User: What is the target, and where does the binder sit?

Target: MLRMSARVFVYGTLKSGEPNHHWLTKKENGHARFLGRGTTAVKFPLVVGTRYNIPFLLARPGDGNNIHGEIYEVDEAMFSKLDQLEDYPNYYDREEQTIRTETDGTMQCWLYLIRNFPEKMLSKPQLSSYHNTPDQPYSENYADSRPEDLVEDD

Starting binder: MPREEARRLLERVQAMMRRMERDGASEEEKRAFREAIKEAHRFMREHGIPSPGFVRYLLMLVDALGIR

This is the structural model for those sequences.
Amino acid sequence: MLRMSARVFVYGTLKSGEPNHHWLTKKENGHARFLGRGTTAVKFPLVVGTRYNIPFLLARPGDGNNIHGEIYEVDEAMFSKLDQLEDYPNYYDREEQTIRTETDGTMQCWLYLIRNFPEKMLSKPQLSSYHNTPDQPYSENYADSRPEDLVEDD
Amino acid sequence: MPREEARRLLERVQAMMRRMERDGASEEEKRAFREAIKEAHRFMREHGIPSPGFVRYLLMLVDALGIR
Repeated sequence: MLRMSARVFVYGTLKSGEPNHHWLTKKENGHARFLGRGTTAVKFPLVVGTRYNIPFLLARPGDGNNIHGEIYEVDEAMFSKLDQLEDYPNYYDREEQTIRTETDGTMQCWLYLIRNFPEKMLSKPQLSSYHNTPDQPYSENYADSRPEDLVEDD
Repeated sequence: MPREEARRLLERVQAMMRRMERDGASEEEKRAFREAIKEAHRFMREHGIPSPGFVRYLLMLVDALGIR
């Protein structure tokens, strides 16, 4: 018996075929069921930043693009794990947004985004769809970083 | 509580970010910002507060402000 808690829209490294998708498939994290692909009805800036090529969704609705991604129905355990991975509610936040599905209609889905960011982030190339690529490869090495690794010493 | 102190350190970094973006930053201010970033990260590591999102956020600030 599966008790699902929420619909979550993922647009970055958690998507199928992207480097962190395994977090959604690990049973120890909970359960996630793929519902389909979709696009945000509201536009947002989606940018790639840092030397680790991390995608960031910025809370500037109306700017940027309608964002392509995937919809998952998740149980409470998985939703809690995603909150932990995104550090919600500290500096990543989440909100419900209307997602236009590929097949029929719309769904209300939670998505994670950043509300407090330097305006200069908006100057980066703004995407409609994120993909990890060999010429700008995503790296999760920041997860094991030391304080000095966050900044380059003089 | 460690979570409360981590939050305070992040709020300080965020306030520095907003001021520097609004007013520009001297080399002294950039140095202070780098130290505040390291302090926040060090605190998190020493207290076992796992947060990939927190580290990603700190990296975003460093990248966007050109403070590397």

Expert: It is a gamma-glutamylcyclotransferase family protein from Diptera, the true flies. The three-helix, 68-residue binder covers a site that includes target strand residues I54, F56 and I114, the stretches around Y91 and P118, and an acidic tail. All structures and outcomes here are computed, not measured.

User: Binder R7, in helix 1, has no steady contact, and R42, in helix 2, rests on target P147. Do R7W and R42W sacrifice binding strength?

Expert: No, predicted strength is preserved, and the starting design remains the incumbent. W7 reaches target N90 while W42 only grazes P147, so the large rings seem to add little.

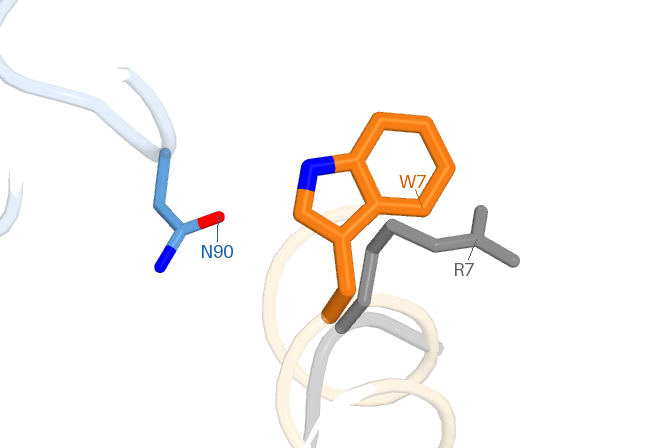
R7W near target N90, with old side chains gray, new ones orange and target residues blue. Only one of the repeated predictions is pictured each time, with dashes for its possible hydrogen bonds; a bond that most other predictions lack is treated as absent in the text.

User: Binder E21 hydrogen-bonds to the backbone of target E119 and K120. In helix 3, Y57 touches target Y91, I114 and N116, and V62 touches V151. Does the E21R, Y57F, V62T candidate show enhanced affinity?

Expert: No, predicted affinity is greatly diminished. No reliable pose emerges, so the cause is uncertain. Reversing a charge, removing a hydroxyl and making a nonpolar contact polar could each contribute.

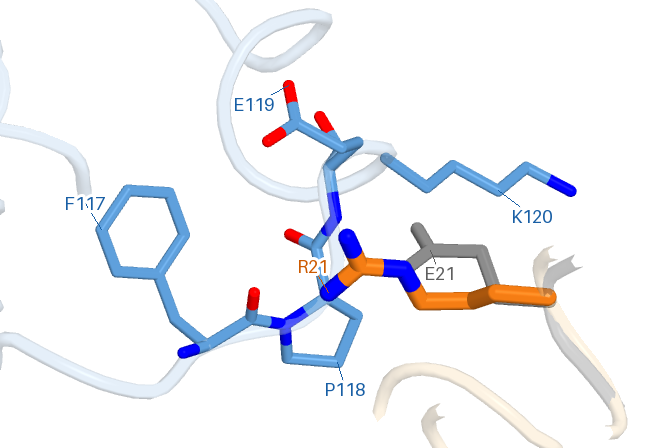
E21R, overlaid on the incumbent's pose, near target P118, E119 and K120.

User: Binder H41 hydrogen-bonds to target S145, L59 nestles among T50, Y52, Y142 and L150, and D63 pairs with K124. Does the H41L, L59Q, D63E candidate bind less well?

Expert: Yes, far less well in the prediction. L41 keeps only target P147, Q59 brings an amide into largely nonpolar surroundings, and E63 switches to target R51. Histidine's lost hydrogen bonds may matter, but no swap is isolated.

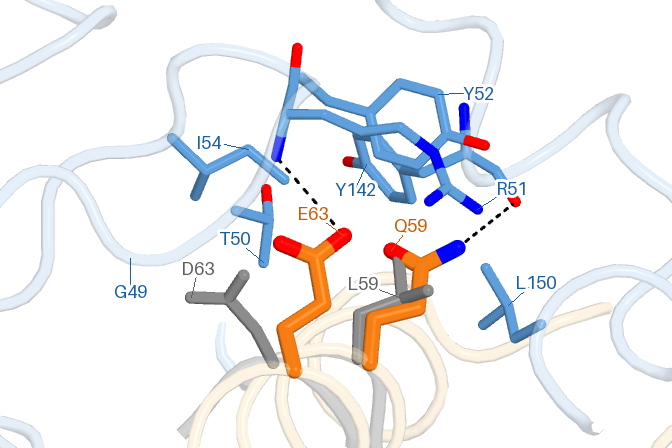
L59Q and D63E near target T50, R51, Y52 and Y142.

User: Binder L58 touches target L150, and M60 lies against F56, I114, F117 and M121. Do L58M and M60L push affinity up or down?

Expert: Neither direction, the prediction suggests, so the incumbent stays. Both keep their partners, with M58 adding target Y91 and L60 adding P118. These patches apparently accept either nonpolar side chain.

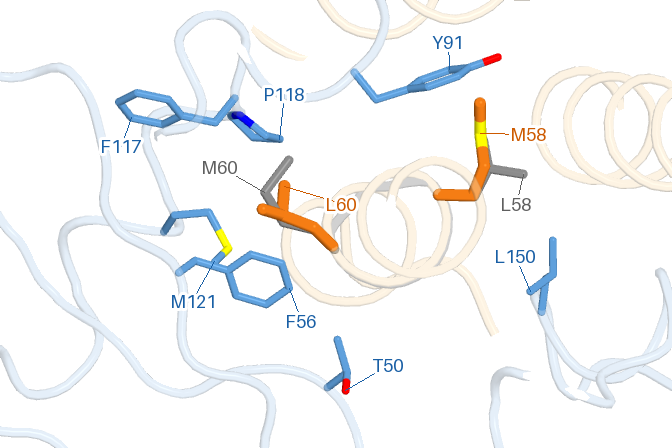
M60L and L58M near target F56, Y91, F117 and L150.

User: Binder Q14 brushes target Y91 and N116. In helix 2, R34 touches target V151, and K38 touches P147 and V151. Determine whether binding rises after Q14E, R34K and K38L.

Expert: No, predicted binding falls sharply. E14 hydrogen-bonds to target N116, and K34 and L38 keep the packing, but binder H41 loses a hydrogen bond to target S145. Removing positive charge near the acidic tail plausibly hurts.

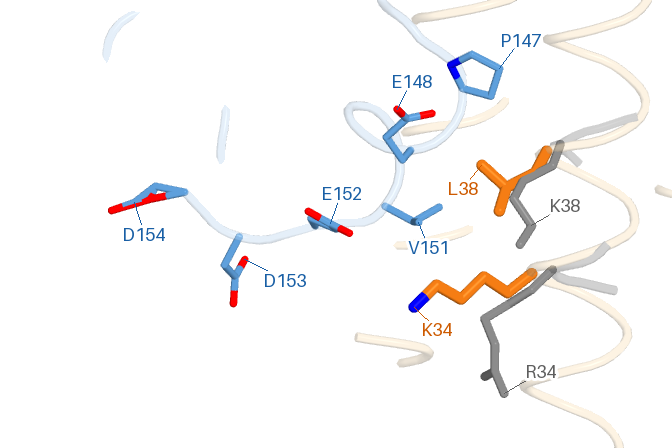
K38L and R34K near target P147, V151, D153 and D154.

User: Binder M17 touches target F117 and P118, and R42 touches P147. Binder R56 forms a salt bridge with target E86 and hydrogen-bonds to Y92 and Y142. Do M17L, R42E and R56N sacrifice strength?

Expert: Yes, much predicted strength is lost. L17 drops target F117, E42 keeps P147, and N56 touches only I54. Asparagine is short and neutral, making the loss of arginine's polar network the leading suspect.

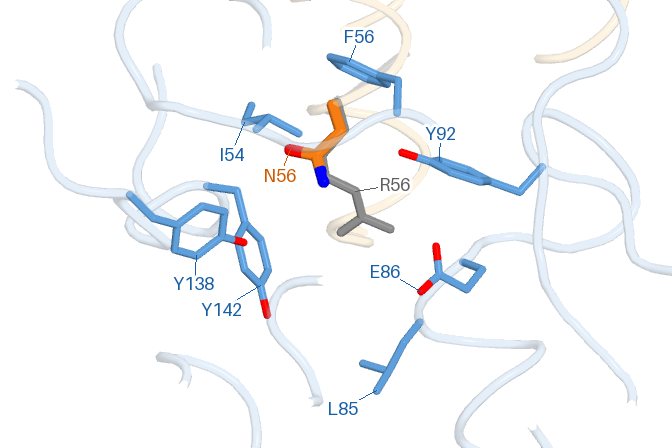
R56N among target I54, E86, Y92 and Y142.

User: In helix 1, binder L10 rests on target Y91, and M17 spans F117 and P118. Is affinity enhanced with L10F and M17I?

Expert: No, it is predicted to diminish. F10 keeps target Y91, but I17 misses F117, as leucine does. Methionine's longer reach may suit this spot.

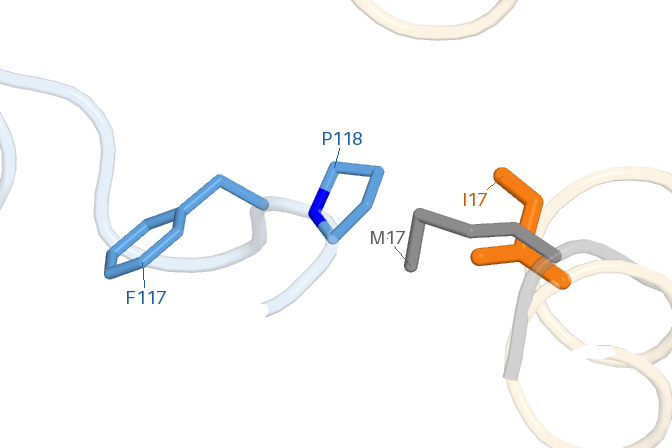
M17I beside target F117 and P118.

User: Binder R42 touches target P147, Y57 hydrogen-bonds to the N116 backbone while packing on Y91 and I114, and D63 engages T50 and K124. Does the R42V, Y57E, D63E candidate bind less well?

Expert: Yes, less well as modelled. V42 keeps target P147, and E63 keeps the T50 hydrogen bond and K124 salt bridge. E57 hardly reaches its neighbours, so losing the aromatic ring is the likeliest cost.

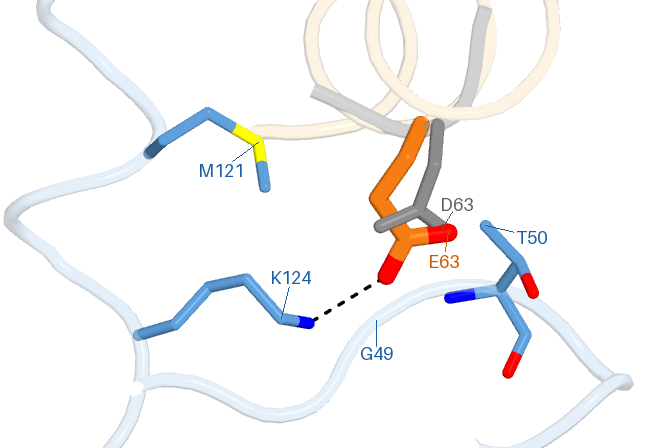
D63E near target G49, T50, M121 and K124.

User: Binder G53, early in helix 3, makes a backbone hydrogen bond with target L85. The terminal R68 pairs with target E152 but lies near R51. Do G53A and R68Q push affinity up or down?

Expert: Up, in the prediction, and this candidate becomes the incumbent. A53 packs against target E86 and Y92, while Q68 makes a backbone hydrogen bond with E152. Alanine may fill a gap and steady the helix, and glutamine may relieve repulsion from target R51; their shares are unknown.

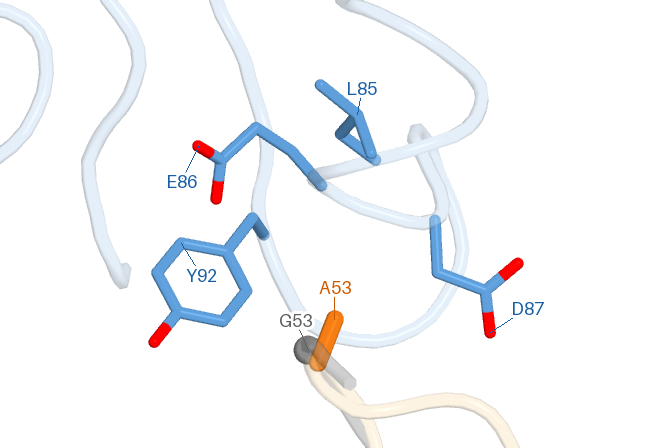
G53A near target L85, E86, D87 and Y92.

User: In helix 3, binder F54 touches target Y91, D63 engages T50 and K124, and A64 touches P118 and M121. Determine whether binding rises after F54A, D63E and A64G.

Expert: Yes, predicted binding rises, and the new incumbent adds all three swaps. A54 still touches target Y91, and G64 makes only glancing contact. E63 keeps its partners, adding packing on target G49 and a hydrogen bond to the T50 side chain. Its length may help, perhaps given room by G64, though D63E also appears in losing candidates.

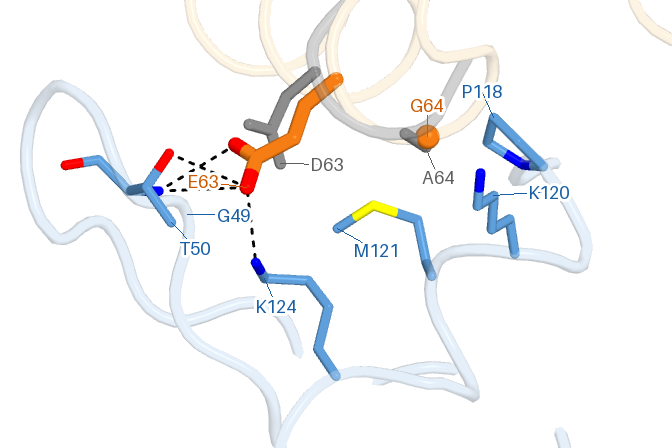
D63E and A64G near target G49, T50, M121 and K124.

User: Binder H47, in helix 2, has no steady contact, and L65, ending helix 3, rests on target P118. Do H47N and L65Y sacrifice strength?

Expert: Yes, the predicted loss is large. N47 stays clear of the target and Y65 keeps P118, so local contacts explain little. Elsewhere, the binder loses contacts with target L150, E152 and D154.

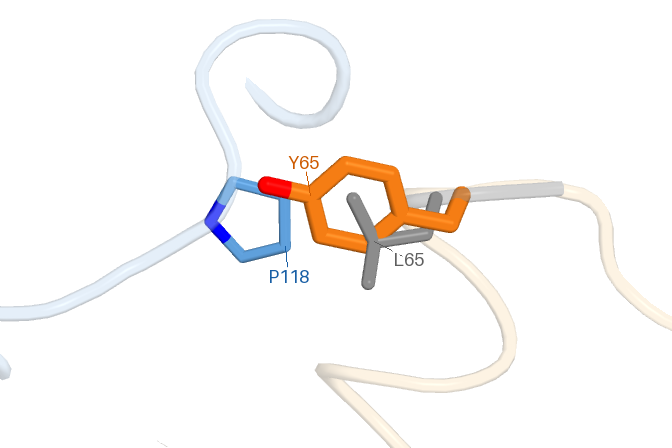
L65Y beside target P118.

User: Binder R34 and K38 now form salt bridges with target D154 and D153, respectively, while L65 touches P118. Is affinity enhanced with R34K, K38L and L65Y?

Expert: No, computed affinity is diminished. K34 keeps target V151, L38 touches P147 and L150, and Y65 stays on P118. Both salt bridges vanish, which probably loosens the hold on the tail.

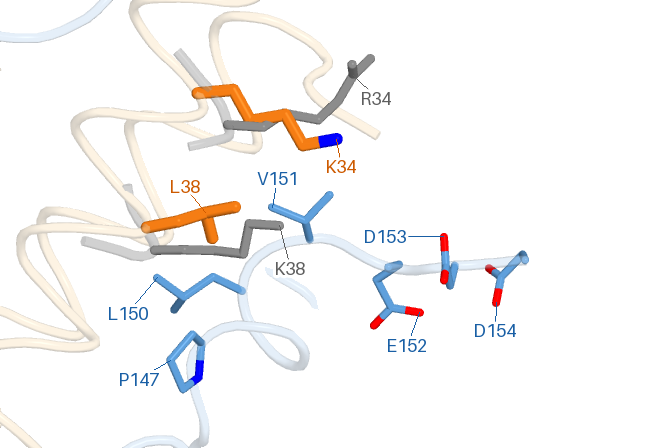
K38L and R34K near target P147, V151, D153 and D154.

User: Binder R56 bonds to target L85, E86, Y92 and Y142, L58 touches L150, and M60 packs on F56, I114, F117 and M121. Does the R56V, L58F, M60Y candidate bind less well?

Expert: Yes, it is expected to bind much less well. V56 retains some packing but no polar bonds, and F58 adds target Y91. Y60 leaves target I114 and F117, hydrogen-bonding to the G49 and I54 backbone. Those gains apparently cannot replace arginine's network and methionine's fit.

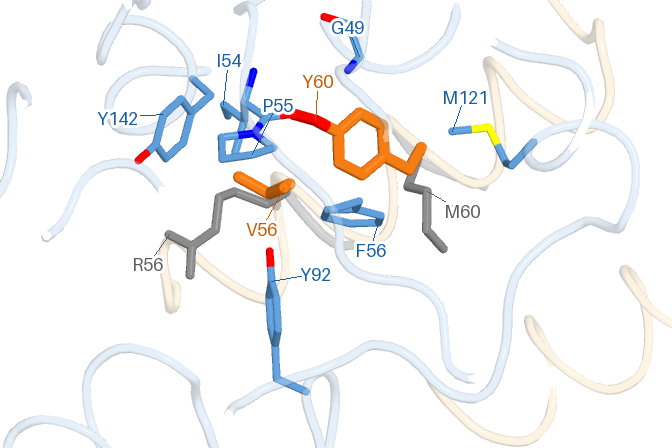
M60Y and R56V near target G49, I54, F56, Y92 and Y142.

User: Binder H41 and R45 both hydrogen-bond to target S145, and A53 sits against E86 and Y92. Do H41M, R45W and A53F push affinity up or down?

Expert: Down, steeply, in the prediction. M41 packs on target P147, L150 and V151, and W45 on R146, but neither bonds to S145. F53 leaves target Y92 for N20 and L85, keeping E86. Extra nonpolar bulk seems a poor trade for those hydrogen bonds.

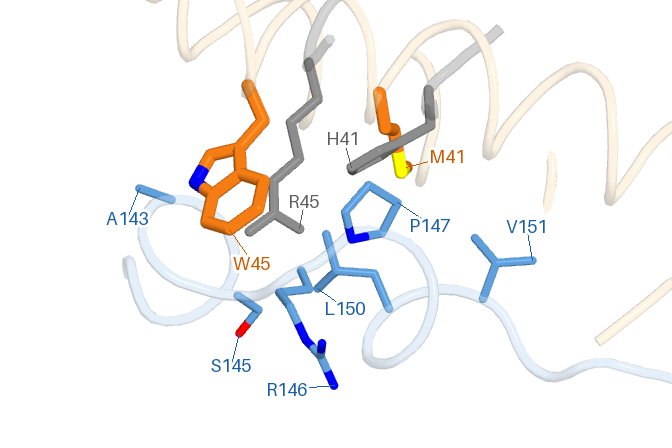
H41M and R45W near target S145, R146, P147 and L150.

User: Binder L10 touches target N90 and Y91, and L65 touches P118. Determine whether binding rises after L10M and L65Y.

Expert: No, modelled binding falls. M10 keeps only target Y91, and Y65 stays on P118, while binder M17 slips off it. Every candidate with L65Y fares worse, which casts suspicion on tyrosine without isolating it.

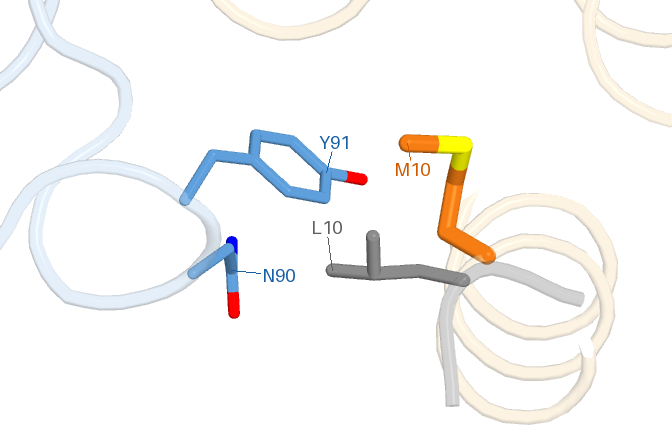
L10M beside target N90 and Y91.

User: Binder K38 touches target P147 and V151 and pairs with D153, while I67, in the terminal loop, grazes V151. Do K38L and I67L sacrifice strength?

Expert: Yes, predicted strength drops. L67 still only grazes the target, and L38 keeps the packing without the salt bridge. All candidates with K38L lose ground, suggesting that the charge matters.

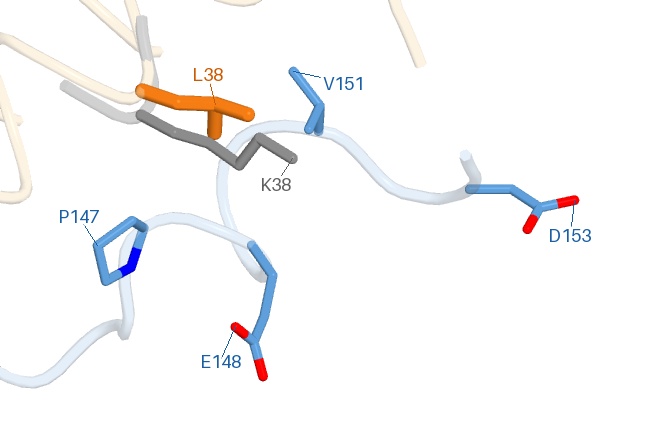
K38L near target P147, V151 and D153.

User: Binder A54 touches target Y91, V62 touches V151, and L65 touches P118. Is affinity enhanced with A54M, V62L and L65F?

Expert: No, predicted affinity is comparable, and the incumbent stays. M54 and F65 keep their partners, while L62 moves to target L150. These spots seem to tolerate larger nonpolar groups, so ring size alone probably cannot explain the L65Y results.

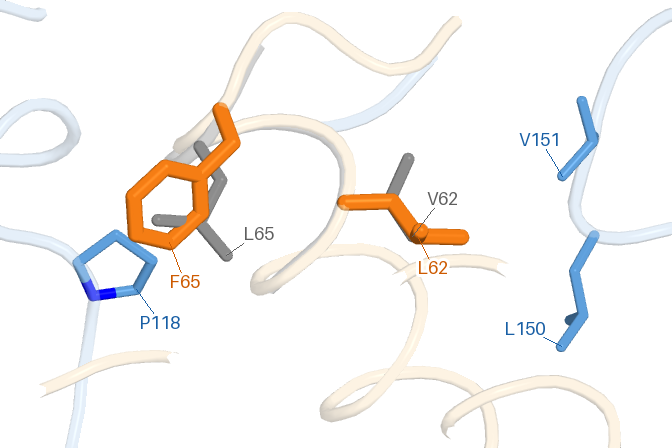
V62L and L65F near target P118, L150 and V151.

User: Which design is best overall?

Expert: The incumbent, which carries G53A, F54A, D63E, A64G and R68Q, is predicted to bind better than the start, with a confidently modelled interface.

Final binder: MPREEARRLLERVQAMMRRMERDGASEEEKRAFREAIKEAHRFMREHGIPSPAAVRYLLMLVEGLGIQ

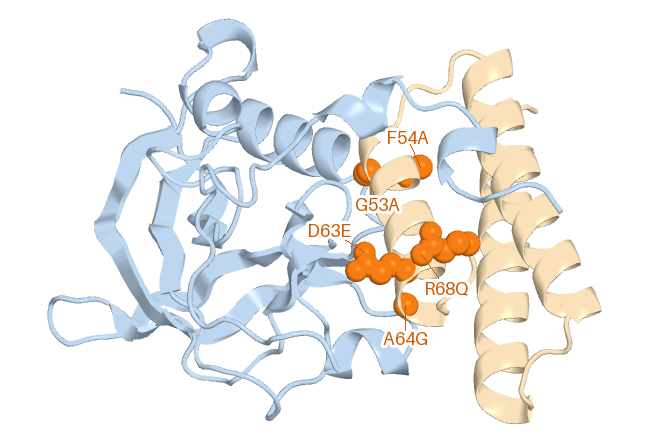
The final complex, with the target pale blue, the binder pale orange and changed side chains as orange spheres.

User: What does this target want from a binder?

Expert: Swaps come in groups, so each position's role is an inference. In binder helix 3, the predictions favor arginine at 56 for target E86, Y92 and Y142, tyrosine at 57 for I114 and N116, leucine at 59, and methionine or leucine at 60 for the nonpolar patch around target F56. They also favor alanine at 53, an acid at 63 for target T50 and K124, and neutral glutamine at 68.

In helix 2, they favor H41 and R45 for hydrogen bonds to target S145, and R34 and K38 for the acidic tail. In helix 1, they favor M17 and E21 against target F117 to E119.

Binder positions 7, 42, 54 and 58 look more forgiving. The predictions disfavor tyrosine at 65, polar replacements for nonpolar contacts and, most consistently, giving up the salt bridges or hydrogen bonds at 38, 41 and 56.